Biochemist: The target is a zincin-like metallopeptidase toxin domain-containing protein from Escherichia coli.

Target sequence: ESLPKNATLYEVYHEVIHAKQFAKIGREAYEALGRLSREEHVLNEILKSKNLFNEAEIAHAIKYVEGLREKFMMGLIN

Starting nanobody, numbered sequentially along the chain: DVQLQASGGGSVQAGGSLRLSCVASQNISNDDLMGWYRQVPGSQRERVALILGSIIDYAGSVEGRFTISRDNAKNSIYLQMNNLKPEDSAVYYCRALIGRWYWGQGTQVTVSS

A model of the two together, with the target as the first chain:
Amino acid sequence: ESLPKNATLYEVYHEVIHAKQFAKIGREAYEALGRLSREEHVLNEILKSKNLFNEAEIAHAIKYVEGLREKFMMGLIN
Amino acid sequence: DVQLQASGGGSVQAGGSLRLSCVASQNISNDDLMGWYRQVPGSQRERVALILGSIIDYAGSVEGRFTISRDNAKNSIYLQMNNLKPEDSAVYYCRALIGRWYWGQGTQVTVSS
């Protein structure tokens, strides 16, 4: 995913965690996982380091994944 | 080459439970992605559940009802299937990425209403 010009710390960290996961497990494993499980991994890593983020950023991270879970249950994403 | 031997399939009434097992012919570790796919005649194999270290991934149709687990000491993964529905009827295949992809032979699950 590309970052906007004025990306927040959260947005930068979010994309870095995706990239680190890709590098660690490799393309074949990364592509086999569904989108929801990849995004839940990112949330879990953010929550392990939540002292780096303000309350609004943590609430956003949780809401983002909650929205993805709703789409997942409707069959709109994997 | 790695062989994957799946077992635990069978017939059960809707609402019932089954537990699938898959034993690998060599040692497995948390770095090996493993899991379950299923296939009904005339369709492609679909992802059911995958496990890679602490990462657990489910298809939406089974979320909340199925639980995947790993026991590296027994070279095995498991799929606990609860609240089974007729739509879950399929041949279930164990799959692993251990350097390269491997498939097991499959075990039939039949859920009657």

Structural biologist: Every structure and outcome here comes from comparing computed models, not from measurement.

Biochemist: How does the D57N, Y58F variant bind compared with the starting design?

Structural biologist: It is predicted to bind far more weakly. The binder's Asp57, in CDR2, rests against target Leu33 and Ser37, hydrogen bonding to Ser37 and the Gly34 backbone. Binder Tyr58 only grazes target Phe72. The variant has no reliable placement, perhaps because asparagine swaps an accepting oxygen for a donor group.

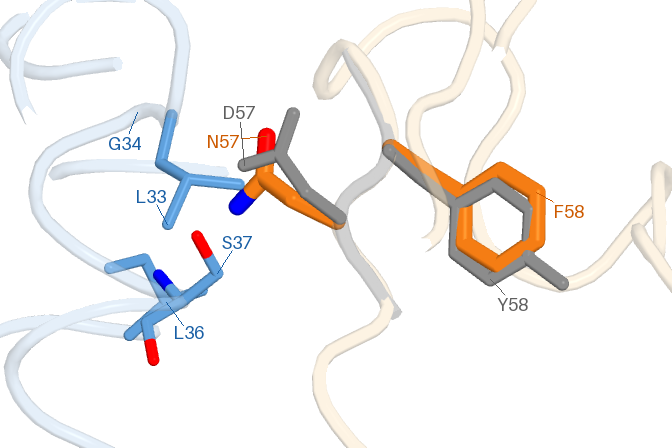
D57N and Y58F overlaid on the earlier pose near target Leu33, Gly34 and Ser37, with old side chains gray, new ones orange and target residues blue. In every panel, a dashed line is a polar contact in that particular model; the discussion ignores those that don't recur across predictions.

Biochemist: If we introduce L33H and D57Q, should we expect improvement?

Structural biologist: No, expect a steep decline. The binder's own Leu33, in CDR1, sits against target Ala29, a small nonpolar surface. Histidine is more polar, while glutamine at 57 is longer than aspartate and uncharged. Either could explain why the model cannot settle on a complex.

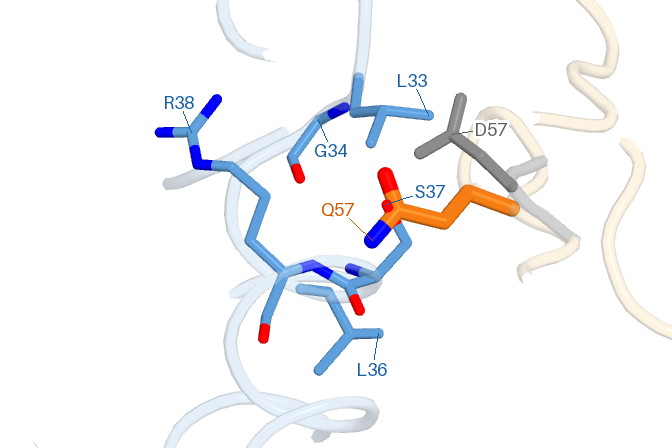
D57Q overlaid on the earlier pose near target Leu33, Gly34 and Ser37.

Biochemist: Which direction does binding move with L33E and Y58R?

Structural biologist: Sharply downward in the prediction, with no dependable docking. Binder Asp57 is retained this time. Glutamate puts a charge where leucine meets target Ala29, which seems unfavorable, though arginine at binder position 58 may contribute too.

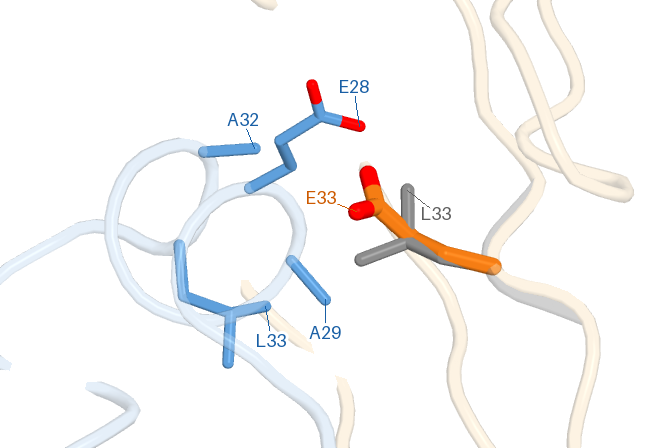
L33E overlaid on the earlier pose near target Glu28, Ala29, Ala32 and Leu33.

Biochemist: What happens to binding with L33D and D57K?

Structural biologist: It likely falls a long way. Aspartate brings charge to the nonpolar contact with target Ala29, and lysine cannot accept the hydrogen bonds that binder Asp57 does. The variant's position is too uncertain to show new contacts.

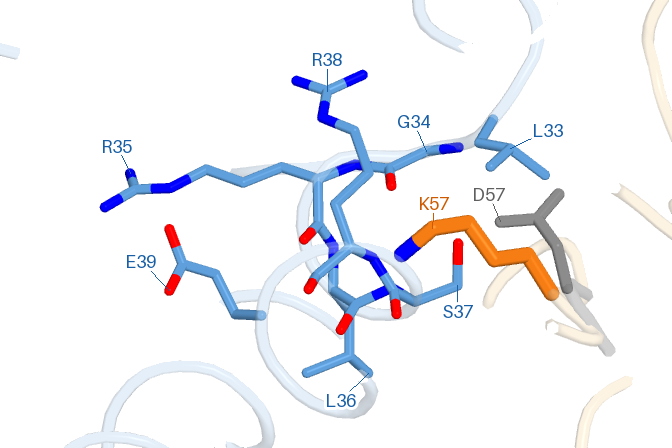
D57K overlaid on the earlier pose near target Gly34, Ser37 and Arg38.

Biochemist: Does the G53N, L97Y variant bind more tightly or more loosely than the running best?

Structural biologist: Much more loosely, as modelled. Binder Gly53, in CDR2, has no consistent target contact, while Leu97, in CDR3, lies against target Glu28 and Ala29. Both edits add bulk, but without a trustworthy complex I cannot tell which matters.

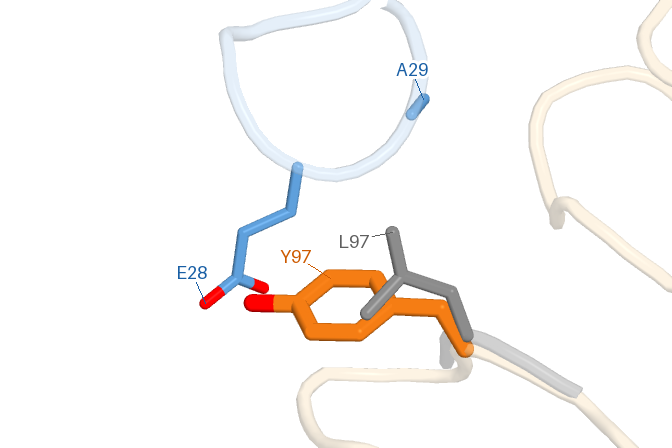
L97Y overlaid on the earlier pose near target Glu28 and Ala29.

Biochemist: Is the L50V, Y58F variant worth pursuing for binding?

Structural biologist: No, it is predicted to bind far worse. Binder Leu50, in CDR2, covers target Ala32 and Leu33, and the shorter valine may not reach them. Phenylalanine at 58 removes only a hydroxyl at the interface's edge. No convincing binding arrangement remains.

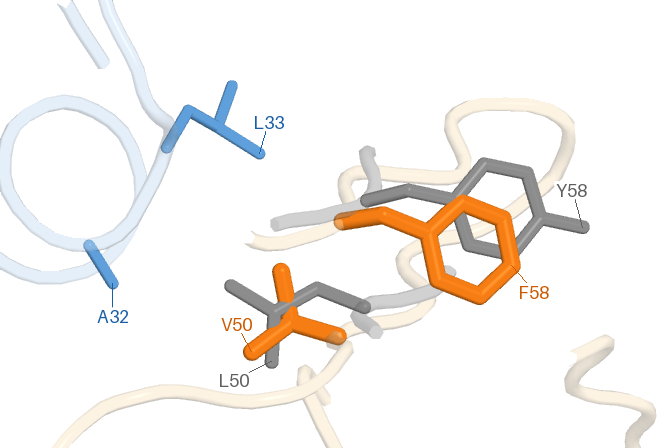
L50V and Y58F with target Ala32 and Leu33.

Biochemist: How does the D57N, W101H variant compare with the running best?

Structural biologist: Its computed binding is much weaker, and its placement unreliable. Binder Trp101, in CDR3, spreads across target Glu28 and Ala32, and histidine offers less surface. The amide at 57 may again upset the hydrogen bonding to target Gly34 and Ser37.

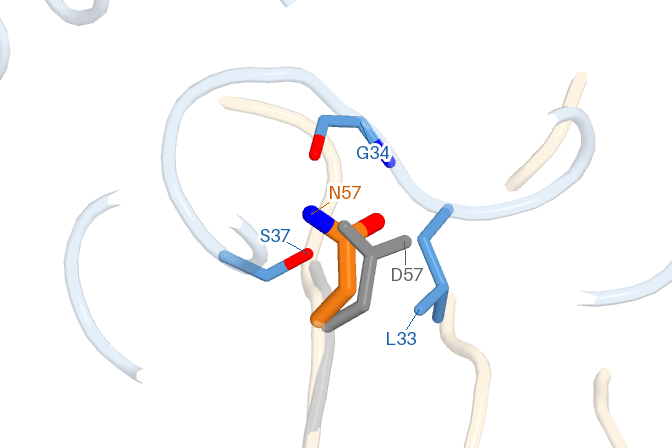
D57N overlaid on the earlier pose near target Leu33, Gly34 and Ser37.

Biochemist: Should we expect L33Y and I56N to improve the binder?

Structural biologist: No, expect a large decline, with no well-defined complex. Tyrosine may be too bulky for leucine's place beside target Ala29. Binder Ile56, in CDR2, merely brushes target Ser37, although a polar replacement could affect the loop itself.

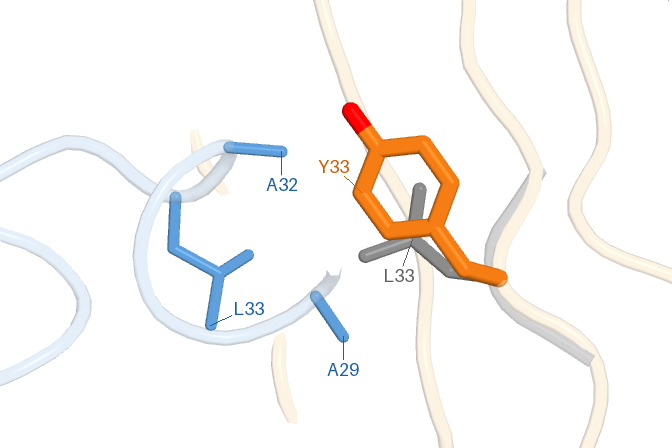
L33Y overlaid on the earlier pose near target Ala29, Ala32 and Leu33.

Biochemist: Which way does binding move with L50Y and L52P?

Structural biologist: Steeply downward, according to the model, which finds no secure placement. Tyrosine may crowd target Ala32 and Leu33, where binder Leu50 fits. Binder Leu52, also in CDR2, touches target Ile25, and proline could distort the backbone there.

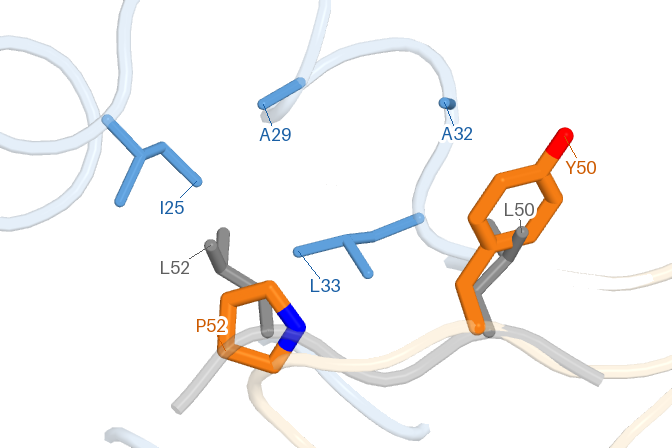
L50Y and L52P overlaid on the earlier pose near target Ile25, Ala32 and Leu33.

Biochemist: What happens to binding with I56Y and A59V?

Structural biologist: It likely stays about the same. Before and after, binder position 56 only skims target Ser37, and 59, in CDR2, only skims target Phe72. These peripheral positions seem to tolerate extra bulk without profiting from it. The starting design remains the running best.

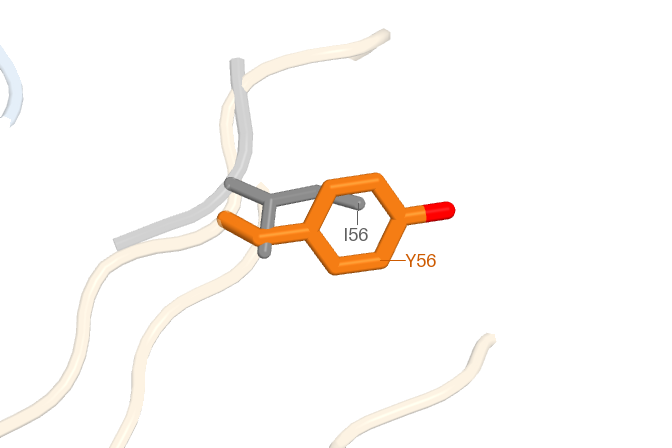
I56Y, with no target residue close enough to be drawn.

Biochemist: Do I56T and L97Y make binding tighter or looser?

Structural biologist: Far looser, in the prediction. Threonine alters a marginal contact with target Ser37, and tyrosine replaces the leucine against target Glu28 and Ala29. Both L97Y variants so far lack a credible complex, but each carries another edit, so the cause stays open.

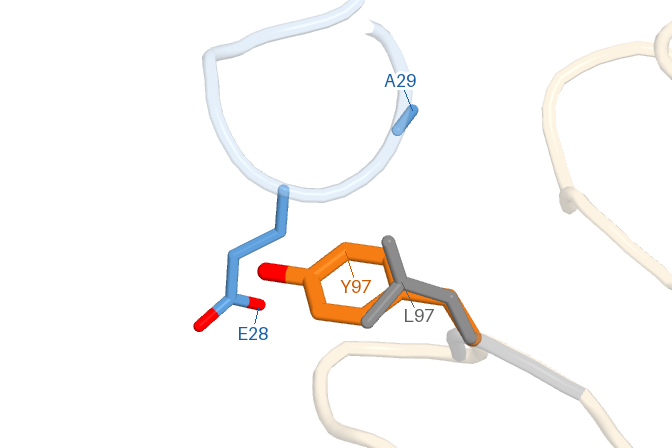
L97Y overlaid on the earlier pose near target Glu28 and Ala29.

Biochemist: Is the L52V, Y58F variant worth pursuing?

Structural biologist: Yes, it is predicted to bind far better, and both edits enter the running best. Binder Val52 keeps leucine's contact with target Ile25 and adds target Leu33, while binder Ile55 gains a contact with target Gln21. The compact valine may let CDR2 settle more snugly. Binder Phe58 still only grazes target Phe72, but neither edit is tested alone. Its presence here does suggest that D57N and L50V drive the earlier losses alongside Y58F.

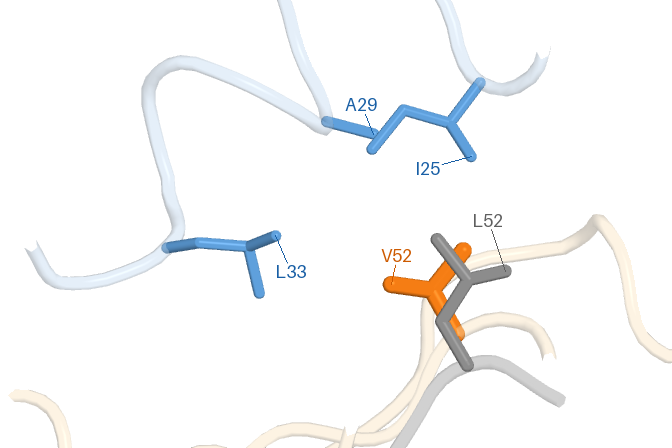
L52V with target Ile25, Ala29 and Leu33.

Biochemist: How does the L33V, S54N variant bind relative to the new running best?

Structural biologist: Far more weakly, the model suggests, with no clear placement. Valine stays nonpolar but may fall short of target Ala29. Binder Ser54, in CDR2, has only a faint contact with target His41, though the larger asparagine could also interfere.

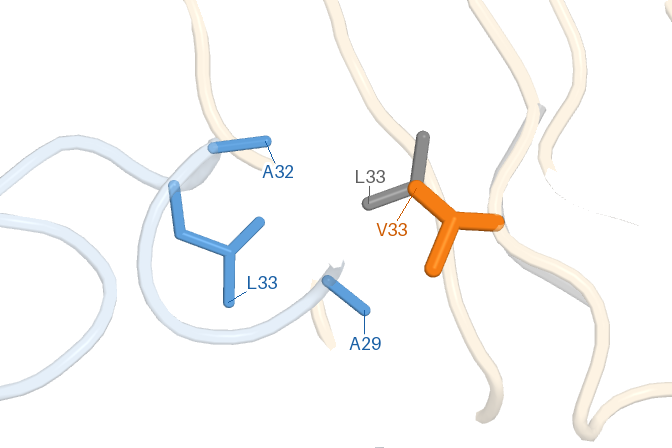
L33V overlaid on the earlier pose near target Ala29, Ala32 and Leu33.

Biochemist: If we introduce D31E and L33D, should the binder improve?

Structural biologist: No, expect a large drop. Binder Asp31, in CDR1, hardly reaches target Lys24, and glutamate keeps its charge. Losing leucine against target Ala29 seems the likelier problem: this variant, like every other one altered at binder position 33, fails to dock convincingly.

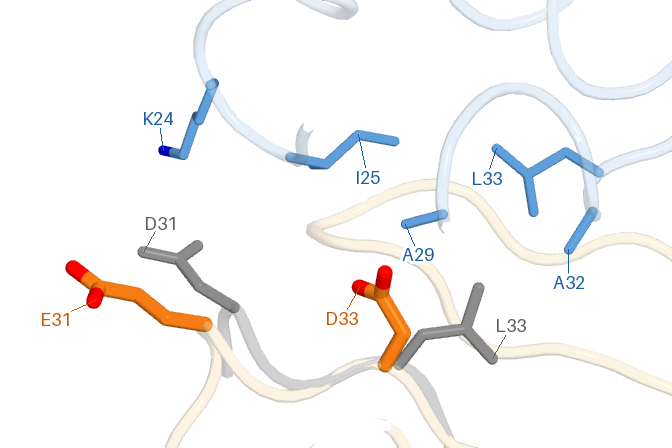
D31E and L33D overlaid on the earlier pose near target Lys24, Ala29 and Leu33.

Biochemist: Which direction does binding move with G53D and I55V?

Structural biologist: Upward in the prediction, so both edits join the running best. Binder Asp53 reaches target Lys24, a contact glycine lacks, and their opposite charges plausibly help. Binder Val55, in CDR2, keeps isoleucine's contacts with target Leu33 and His41 but loses Gln21. The gain belongs to the pair.

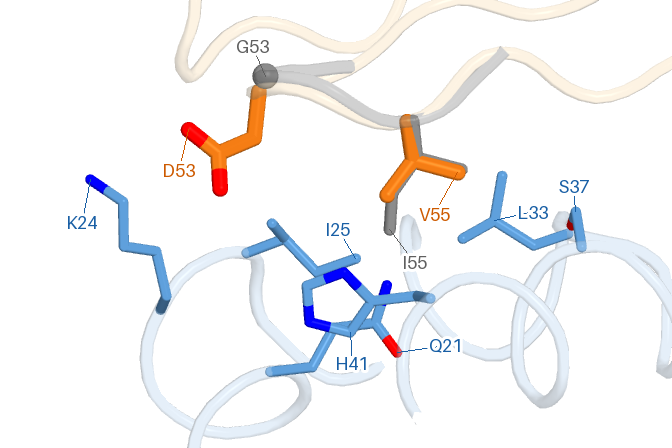
G53D and I55V with target Gln21, Lys24, Leu33 and His41.

Biochemist: What happens to binding with F58Y and W101F?

Structural biologist: It likely goes down. Binder Phe101 still meets target Glu28 but loses tryptophan's contact with Ala32, suggesting that the larger ring is useful. Position 58 stays at the fringe of target Phe72, although its restored hydroxyl may share responsibility.

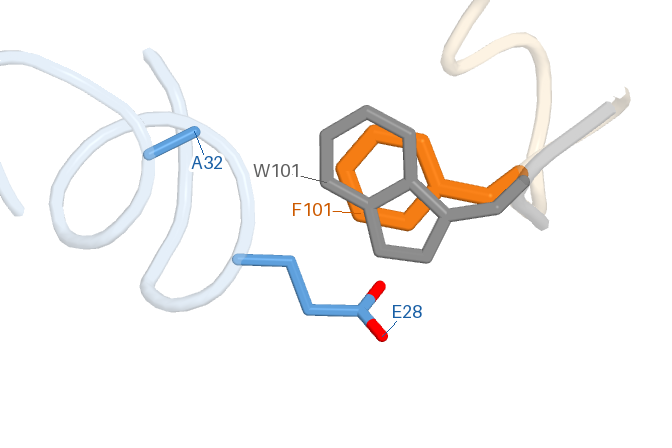
W101F with target Glu28 and Ala32.

Biochemist: Does the V55L, D57S variant bind more tightly or more loosely?

Structural biologist: Much more loosely, as computed, and its position is uncertain. Leucine changes the shape presented to target Leu33 and His41. Serine is shorter than aspartate and uncharged, so it probably cannot reproduce the hydrogen bonding to target Gly34 and Ser37.

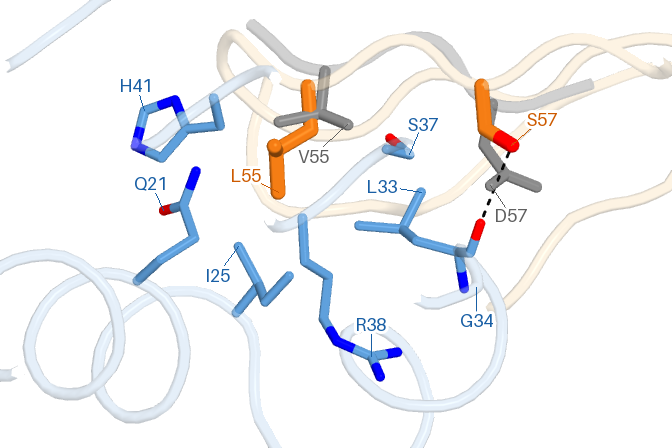
V55L and D57S overlaid on the earlier pose near target Leu33, Gly34, Ser37 and His41.

Biochemist: Is the V55T, L97Y variant worth pursuing?

Structural biologist: Yes, it is predicted to bind better, and both edits are kept. Threonine resembles valine in shape but carries a hydroxyl. Binder Thr55 hydrogen bonds to target Gln21, keeps Leu33, and trades His41 for Ser37. Binder Tyr97 retains target Glu28 but loses Ala29, and binder Trp101 gains a hydrogen bond to Glu28. So tyrosine can fit at 97. The earlier losses may reflect its partner edits or the different CDR2 sequence, and its own contribution is unresolved.

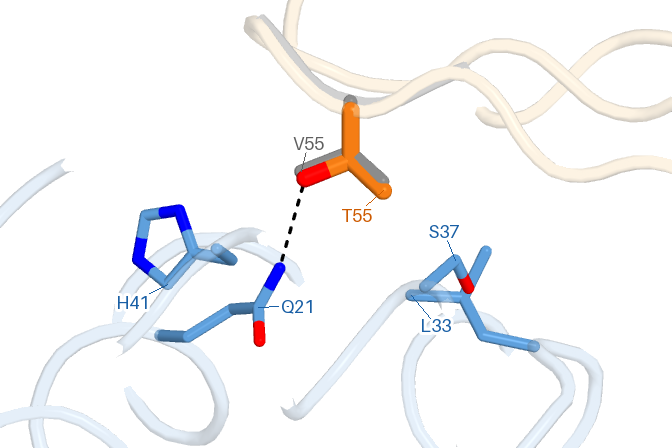
V55T with target Gln21, Leu33, Ser37 and His41.

Biochemist: Which design is best overall?

Structural biologist: That one, which differs from the start by L52V, G53D, I55T, Y58F and L97Y. Its modelled interface is confident, and its predicted binding is far better than the start's.

Final sequence: DVQLQASGGGSVQAGGSLRLSCVASQNISNDDLMGWYRQVPGSQRERVALIVDSTIDFAGSVEGRFTISRDNAKNSIYLQMNNLKPEDSAVYYCRAYIGRWYWGQGTQVTVSS

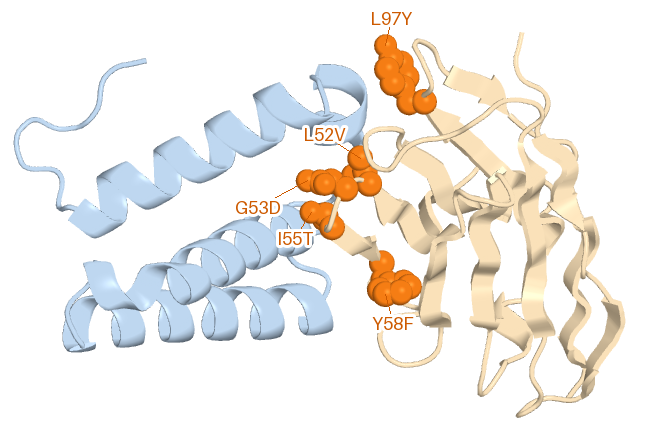
The whole final complex, with the target pale blue, the binder pale orange and side chains that differ from the start as orange spheres.

Biochemist: What does this target want from a binder?

Structural biologist: The predictions favor close nonpolar packing on target Ile25, Ala29, Ala32 and Leu33, supplied by binder Leu33, Leu50 and the compact Val52. Around that patch they favor matched polar groups: binder Asp57 accepting hydrogen bonds from target Gly34 and Ser37, Asp53 forming a salt bridge with target Lys24, and Thr55 hydrogen bonding to target Gln21. In CDR3, Trp101 offers a broad ring to target Glu28 and Ala32 and a hydrogen bond to Glu28, with Tyr97 also against Glu28. Framework Glu63 rests on target Phe72.

The predictions argue against replacing binder Asp57 or Leu33, resizing Leu50, putting proline at 52 or shrinking Trp101, while added bulk at 56 and 59 brings no evident gain. Since all the edits come in pairs, these preferences for individual positions remain inferences.